# Antibody substitutions against an Asp23/Gls24 family protein

The target is a bacterial envelope stress response protein of the Asp23/Gls24 family.

Target sequence: MQKEESRTDLGTISIHKNVIASVASLAACEIDGVKRIGGDFKTGLLEFVGKKAYFAIKVQIDKNEEVNVDIPLVIKYGYNIPEVANKVQENVRRALEKMTDVLIKDINISVQGIEKA

Starting antibody Fv, with heavy (HC) and light (LC) chains each numbered sequentially: VH: EVQLQESGPSLVKPSQTLSLTCSVTGDSITSDVWSWIRKFPGNKLEYMGYIDYSGGTYYHPSLKSRISITRDTSKNQYYLQLNSVTTEDTATYYCASYFDGVWGAGTTVTVSS VL: DIVLTQSPATLSVTPGDSVSLSCRASQSILNVLHWYQQKSHESPRLLIKYASQSASGIPSRFSGSGSGTDFTLSINSVETEDFGMYFCQQIFTESDTFGGGTKLEIK

A model of the two together, with the target as the first chain:
Amino acid sequence: MQKEESRTDLGTISIHKNVIASVASLAACEIDGVKRIGGDFKTGLLEFVGKKAYFAIKVQIDKNEEVNVDIPLVIKYGYNIPEVANKVQENVRRALEKMTDVLIKDINISVQGIEKA
Amino acid sequence: EVQLQESGPSLVKPSQTLSLTCSVTGDSITSDVWSWIRKFPGNKLEYMGYIDYSGGTYYHPSLKSRISITRDTSKNQYYLQLNSVTTEDTATYYCASYFDGVWGAGTTVTVSS
Amino acid sequence: DIVLTQSPATLSVTPGDSVSLSCRASQSILNVLHWYQQKSHESPRLLIKYASQSASGIPSRFSGSGSGTDFTLSINSVETEDFGMYFCQQIFTESDTFGGGTKLEIK
């Protein structure tokens, strides 16, 4: 698990990338049409055996302390991909902005597969 | 291991109905979404539609009034019916697995008087 | 309908050259784009799915990149068996569409 700390001039706010990824994973999975968080073979295998799905979510904090989140999705067949993607972005942004005091820059959705519901 | 094979007439007269069969081996027809695609002279591809696991269908809007896709799960086959054909329907017709991207060899259909 | 514009229409190369084929979408399709190869007298063959995932059994010289509206299929060191047509396909919307194709031919 990778950690990255974010800082301000008047104090240190320790922000774990795993916490951000965990919140994003939960918010993404709340959206109807998301079957699971998808990843590469290793991450997908860990999810299959009960490991935390958020390992597949990439979190990057840039020099302006703005957070970028890349969320790979496996989408259920029969759902409108544009609608699912927009709902995921909106819900994840809402969830992260309520739980952290950092600026969320981009929430990027990728499709790793479409599977039977 | 999945294999698809198209069959049907190579010549159809204008205003008639084009009927094609896709035979699927190596997988069950209920395990995937199954497509019909055609390639016109000049190499333009057109996605025509599909039939899914539950027998639900999608048809391209330009074809919706004339197209029907059905299946017979006991024969592991699915079918294309295109009504009221014109010479503009002359093409090579392919069946394909939607998710696996495996295509049949294609069958060329000429619409001519 | 989402229009996919492939360029160039024809690409003439010598075996051993490395090439890039372009596919542009009329609106964002995220990464929901597939690449196919069709050689003369053969059925189309899936090369790349979801912009960058290699399909099973595809040589490593084929790779895909891009997201949003701009997509690239790259072929490192073209081999004689690679000549033929290349198509992109989007499955982002229910109205699946194909690009017009790029013909890869021997110079």

All structures and effects on binding described here are computed, not measured.

## Design 1: HC serine 31 to leucine, LC asparagine 31 to serine

HC Ser31 hydrogen-bonds through its backbone to target Lys116. LC Asn31 lies against target Ser110 and Val111 and hydrogen-bonds to the Val111 backbone. What happens when both change?

Result: The pair is expected to reduce affinity greatly, and no reliable complex emerges. Serine may be too short to reach the Val111 backbone, though the leucine could also be responsible.

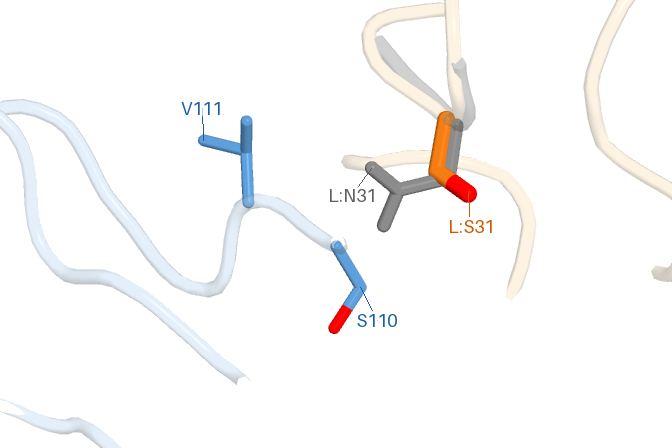
LC asparagine 31 to serine, overlaid on the parent pose near target Ser110 and Val111, with the old side chain gray, the new one orange and target residues blue. These views use one predicted model apiece and draw its polar contacts as dashes; some don't hold up in repeat predictions, and the text doesn't count them.

## Design 2: LC phenylalanine 92 to tyrosine

LC Phe92, in CDR-L3, rests on Ile81 and Pro82 of a target helix. What does adding a hydroxyl do?

Result: This substitution is expected to enhance affinity and joins the parent sequence. Tyrosine keeps both contacts, while LC Leu30 loses its packing on target Ile109. The ring probably still suits this nonpolar patch, but the contacts do not explain the gain.

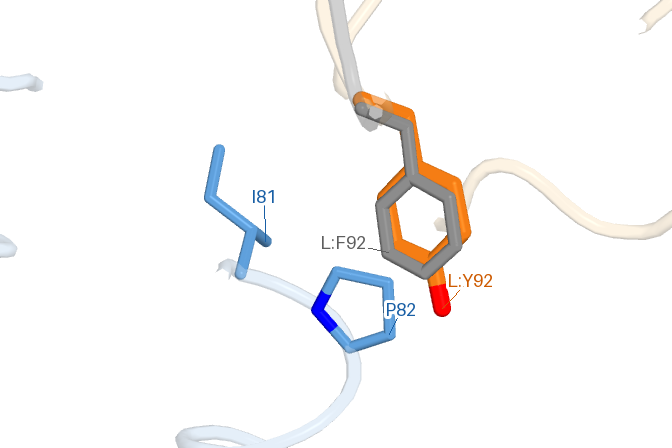
LC phenylalanine 92 to tyrosine, beside target Ile81 and Pro82.

## Design 3: HC valine 33 to tyrosine, HC phenylalanine 99 to tyrosine

Both residues touch Tyr77 in a target loop, and HC Phe99 also meets target Ile114 and Lys116. How do two tyrosines fare here?

Result: A large reduction in affinity is expected, with no dependable binding pose. A ring in place of the small valine may crowd Tyr77, or the hydroxyl at HC 99 may be poorly accommodated.

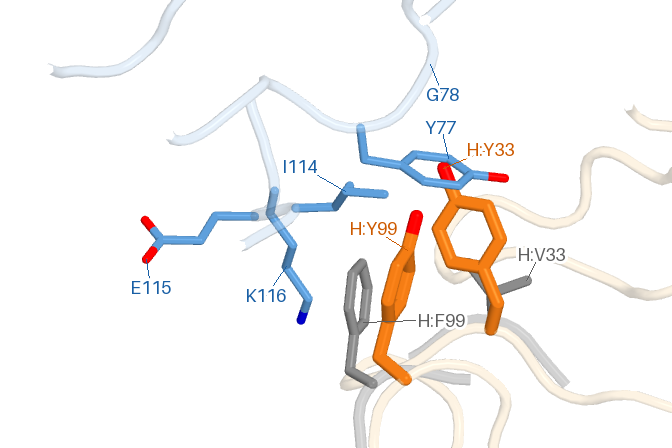
HC valine 33 and phenylalanine 99 to tyrosine, overlaid on the parent pose near target Tyr77, Ile114 and Lys116.

## Design 4: HC aspartate 52 to asparagine, LC aspartate 96 to proline

HC Asp52 sits against target Tyr77, while LC Asp96 has no lasting target contact. What follows from removing both negative charges?

Result: Together the substitutions are expected to enhance affinity, and both are carried forward. HC Asn52 keeps the packing and adds a hydrogen bond to Tyr77; LC Pro96 makes no steady contact. A neutral amide may suit the tyrosine better, or proline may stiffen CDR-L3, so neither can take sole credit.

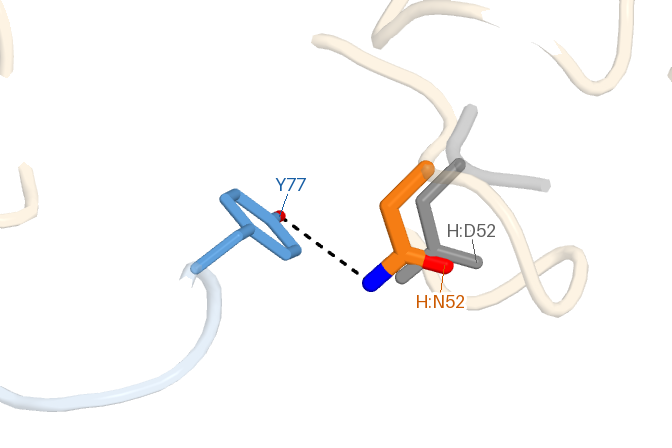
HC aspartate 52 to asparagine, beside target Tyr77.

## Design 5: LC asparagine 31 to histidine, LC tyrosine 92 to tryptophan

LC Asn31 touches target Ser110 and Val111, bonding to the latter's backbone, and LC Tyr92 covers target Ile81 and Pro82. What is the effect of enlarging both?

Result: Affinity is expected to fall sharply, and the antibody has no clear placement. Histidine may disrupt the hydrogen bond, or tryptophan may be too bulky against the helix.

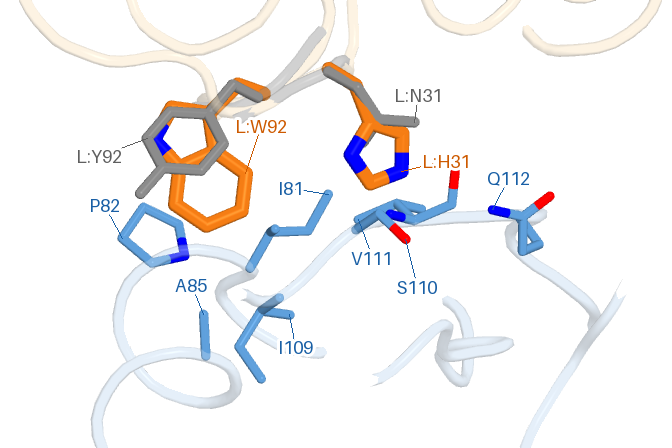
LC asparagine 31 to histidine and tyrosine 92 to tryptophan, overlaid on the parent pose near target Ile81, Pro82, Ser110 and Val111.

## Design 6: HC tyrosine 53 to phenylalanine, LC serine 95 to asparagine

HC Tyr53, in CDR-H2, lies against target Tyr77 and Lys116. LC Ser95 has no steady target contact. How does this pair compare with the parent sequence?

Result: It is expected to enhance affinity, and both substitutions are kept. HC Phe53 retains both contacts, suggesting that the ring is enough, while LC Asn95 gains none. Nearby, HC Tyr98 picks up target Ile114 and LC Val32 picks up target Ile81, whereas packing is lost between HC Asn52 and Tyr77 and between HC Phe99 and Ile114. This rearrangement may help, but cannot be assigned to either substitution.

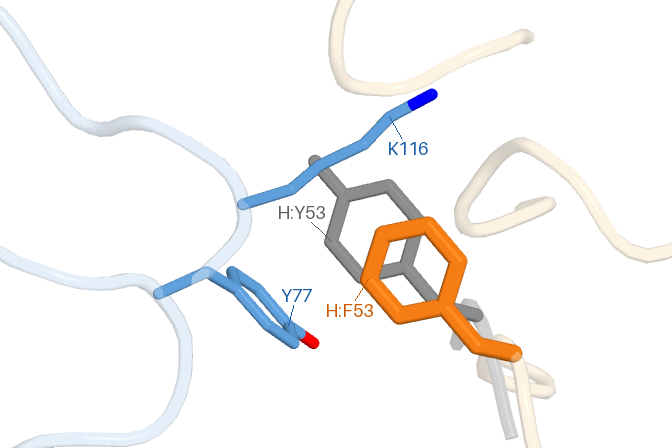
HC tyrosine 53 to phenylalanine, beside target Tyr77 and Lys116.

## Design 7: HC tyrosine 98 to methionine

HC Tyr98, in CDR-H3, spans target Tyr77 and Ile114. How does a flexible, nonpolar side chain compare?

Result: Methionine is expected to reduce affinity and is not kept. It holds neither contact. HC Phe99 shifts from target Glu115 and Lys116 to Ile114, HC Ser31 loses its bond to Lys116, and HC Asn52 returns to Tyr77. A flat, rigid ring probably fills this space better.

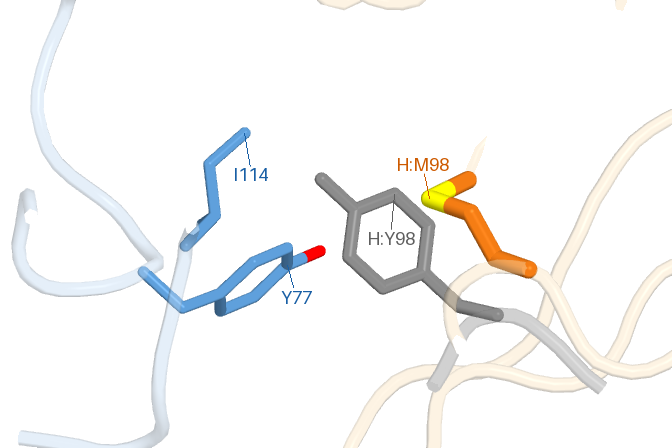
HC tyrosine 98 to methionine, near target Tyr77 and Ile114.

## Design 8: LC tyrosine 50 to glutamine

LC Tyr50, in CDR-L2, runs along the target from Val111 to Ile114 and hydrogen-bonds to the Ile114 backbone. What changes with an amide here?

Result: This one substitution is expected to reduce affinity greatly. Glutamine touches only Val111, and the hydrogen bond disappears. Tyrosine likely works by combining a broad face with a polar tip long enough to reach the strand's backbone.

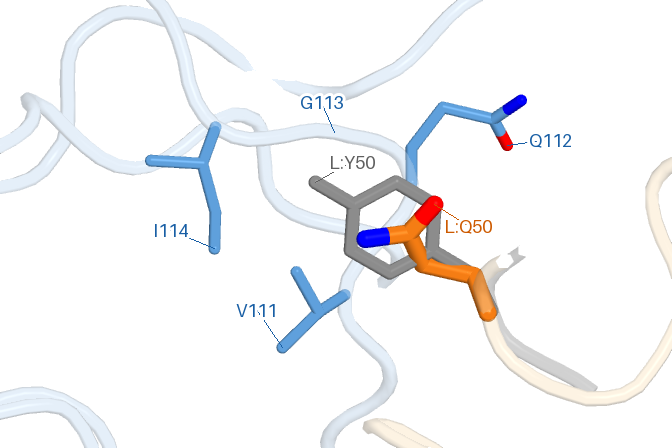
LC tyrosine 50 to glutamine, beside target Val111, Gln112, Gly113 and Ile114.

## Design 9: LC asparagine 95 to leucine

LC Asn95 makes no lasting contact with the target. Does its polarity matter?

Result: Affinity is expected to stay about the same, so the parent sequence stands. Leucine makes no steady contact either, which probably explains the tolerance. HC Tyr98 loses its contact with target Ile114 at no evident cost.

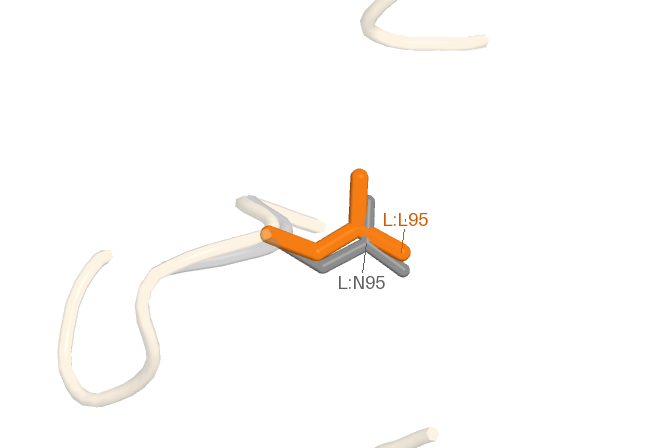
LC asparagine 95 to leucine, with no target residue close enough to draw.

## Design 10: HC valine 33 to tyrosine, HC asparagine 52 to methionine

HC Val33 rests on target Tyr77, which HC Asn52 now only grazes. What do larger side chains do here?

Result: They are expected to reduce affinity severely, leaving no trustworthy pose. Both designs with HC Tyr33 behave this way, suggesting crowding around Tyr77, although each carries a second substitution.

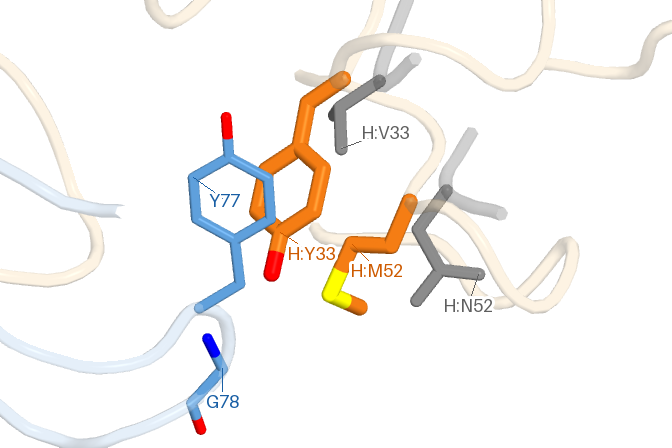
HC valine 33 to tyrosine and asparagine 52 to methionine, near target Tyr77 and Gly78.

## Design 11: HC tyrosine 98 to glycine, LC tyrosine 92 to glutamine

HC Tyr98 contacts target Tyr77 and Ile114, and LC Tyr92 contacts target Ile81 and Pro82. What happens without these rings?

Result: The expected reduction in affinity is large, and the complex is uncertain. Glycine has no side chain to pack and may loosen CDR-H3, while glutamine is a polar partner for a nonpolar patch. Either could account for the loss.

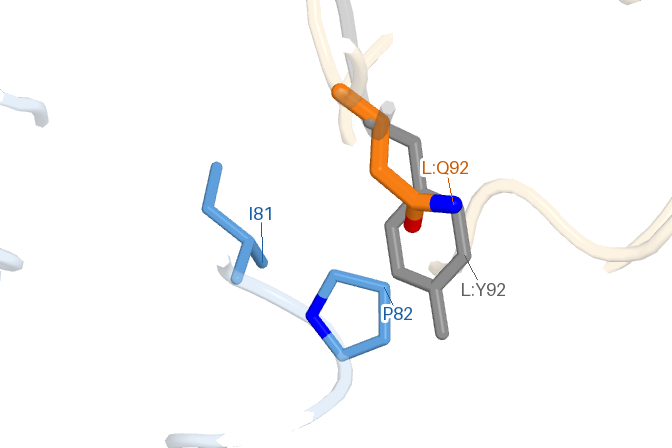
LC tyrosine 92 to glutamine, beside target Ile81 and Pro82.

## Design 12: LC leucine 30 to proline

LC Leu30, in CDR-L1, only brushes target Ala85, Ile109 and Val111. How does proline behave here?

Result: Proline is expected to reduce affinity substantially. Its backbone forms a hydrogen bond with the Val111 backbone, but neighboring LC Asn31 loses its own bond there. HC Tyr98 releases target Ile114 and HC Phe99 releases target Glu115, while HC Asn52 regains target Tyr77. Proline probably reshapes the loop, at a cost the new bond does not repay.

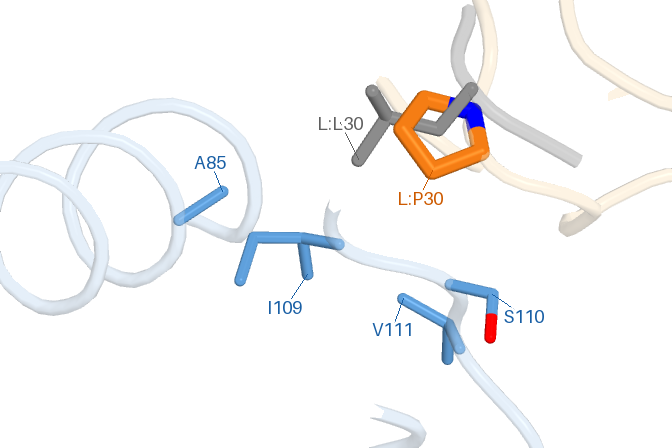
LC leucine 30 to proline, near target Ala85, Ile109, Ser110 and Val111.

## Design 13: HC phenylalanine 99 to glutamate, LC tyrosine 92 to leucine

HC Phe99 lies against target Tyr77, Glu115 and Lys116, and LC Tyr92 against target Ile81 and Pro82. How do a charge and a branched side chain fare?

Result: A steep drop in affinity is expected, with no convincing pose. Glutamate could in principle pair with Lys116, but it gives up the ring and brings negative charge near Glu115. Leucine may also cover the helix less well.

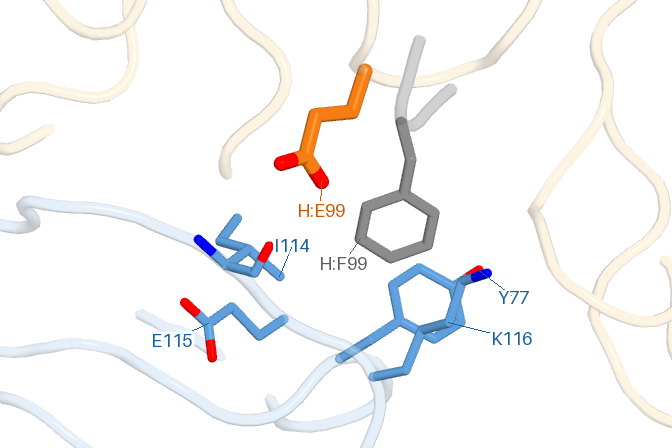
HC phenylalanine 99 to glutamate, overlaid on the parent pose near target Tyr77, Ile114, Glu115 and Lys116.

## Design 14: LC leucine 30 to aspartate, LC isoleucine 91 to proline

LC Leu30 lightly touches target Ala85, Ile109 and Val111, and LC Ile91 grazes target Ile81 and Ile114. What does replacing both do?

Result: These substitutions are expected to reduce affinity greatly, and the pose is unresolved. Aspartate may be costly beside nonpolar residues, and proline may distort CDR-L3.

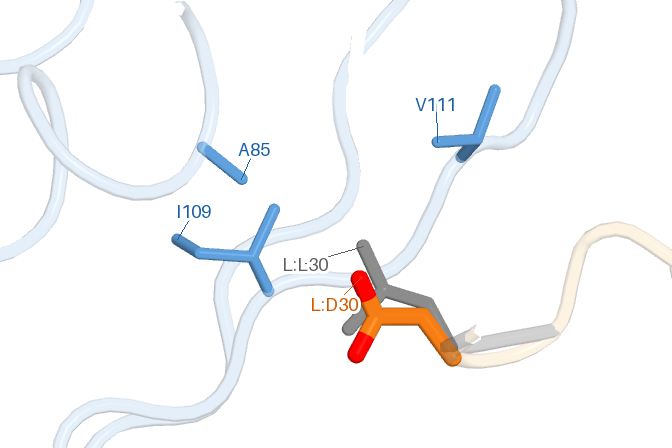
LC leucine 30 to aspartate, overlaid on the parent pose near target Ala85, Ile109 and Val111.

## Design 15: HC tyrosine 50 to leucine

HC Tyr50 hydrogen-bonds to target Tyr77 in the starting antibody but only skims it in the parent sequence. What does leucine change?

Result: Little change in affinity is expected, and the parent sequence is retained. Leucine also just skims Tyr77, so the ring seems dispensable by this stage. HC Phe99 gains target Ile114, while it and HC Ser31 lose their contacts with target Lys116.

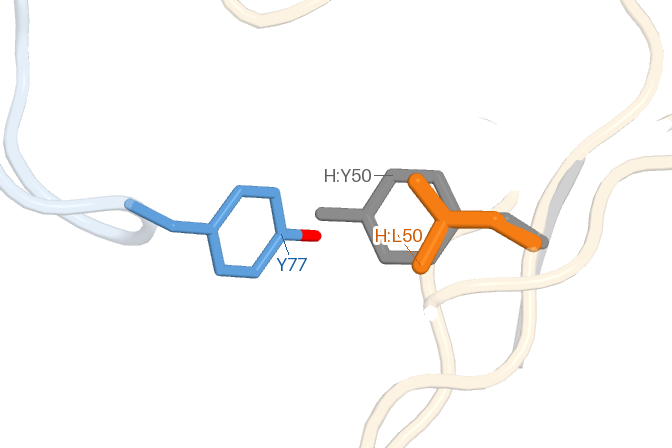
HC tyrosine 50 to leucine, near target Tyr77.

## The final sequence and the target's preferences

Design 6 is the best overall. It carries HC Asn52 and Phe53 and LC Tyr92, Asn95 and Pro96, has a confidently modelled interface, and is expected to enhance affinity greatly over the start.

Final sequence: VH: EVQLQESGPSLVKPSQTLSLTCSVTGDSITSDVWSWIRKFPGNKLEYMGYINFSGGTYYHPSLKSRISITRDTSKNQYYLQLNSVTTEDTATYYCASYFDGVWGAGTTVTVSS VL: DIVLTQSPATLSVTPGDSVSLSCRASQSILNVLHWYQQKSHESPRLLIKYASQSASGIPSRFSGSGSGTDFTLSINSVETEDFGMYFCQQIYTENPTFGGGTKLEIK

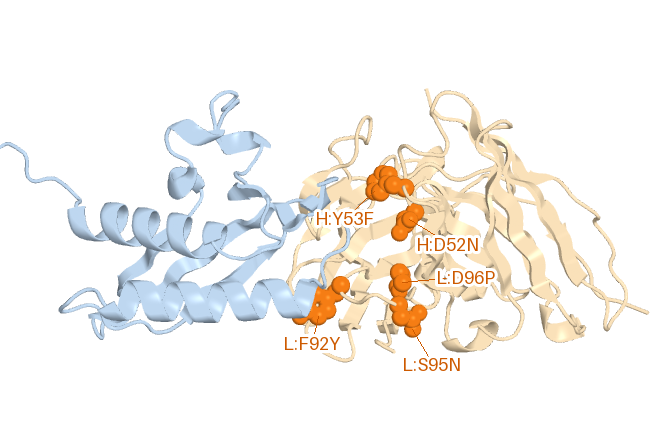
The final complex, with the target pale blue, the antibody pale orange and side chains that differ from the start as orange spheres.

Around target Tyr77, the predictions favor a compact HC Val33 and aromatic rings at HC 53, 98 and 99, which also reach target Ile114, Glu115 and Lys116. Neutral HC Asn52 is favored alongside LC Pro96. HC Ser31 bonds to Lys116, though that bond can be lost at little predicted cost.

Along target Ser110 to Ile114, they favor side chains that hydrogen-bond to the backbone: LC Asn31 to Val111, LC Gln53 to Gln112 and, best supported, LC Tyr50 to Ile114. LC Val32 bridges target Val111 and Ile81, and tyrosine is the preferred LC 92 residue over target Ile81 and Pro82.

Leucine is tolerated at HC 50 and LC 95. The predictions disfavor methionine at HC 98, glutamine at LC 50 and proline at LC 30. With less certainty, since these appear only in pairs, they also disfavor bulk at HC 33, replacing LC Asn31, negative charge at HC 99 or LC 30, and losing or enlarging the ring at LC 92.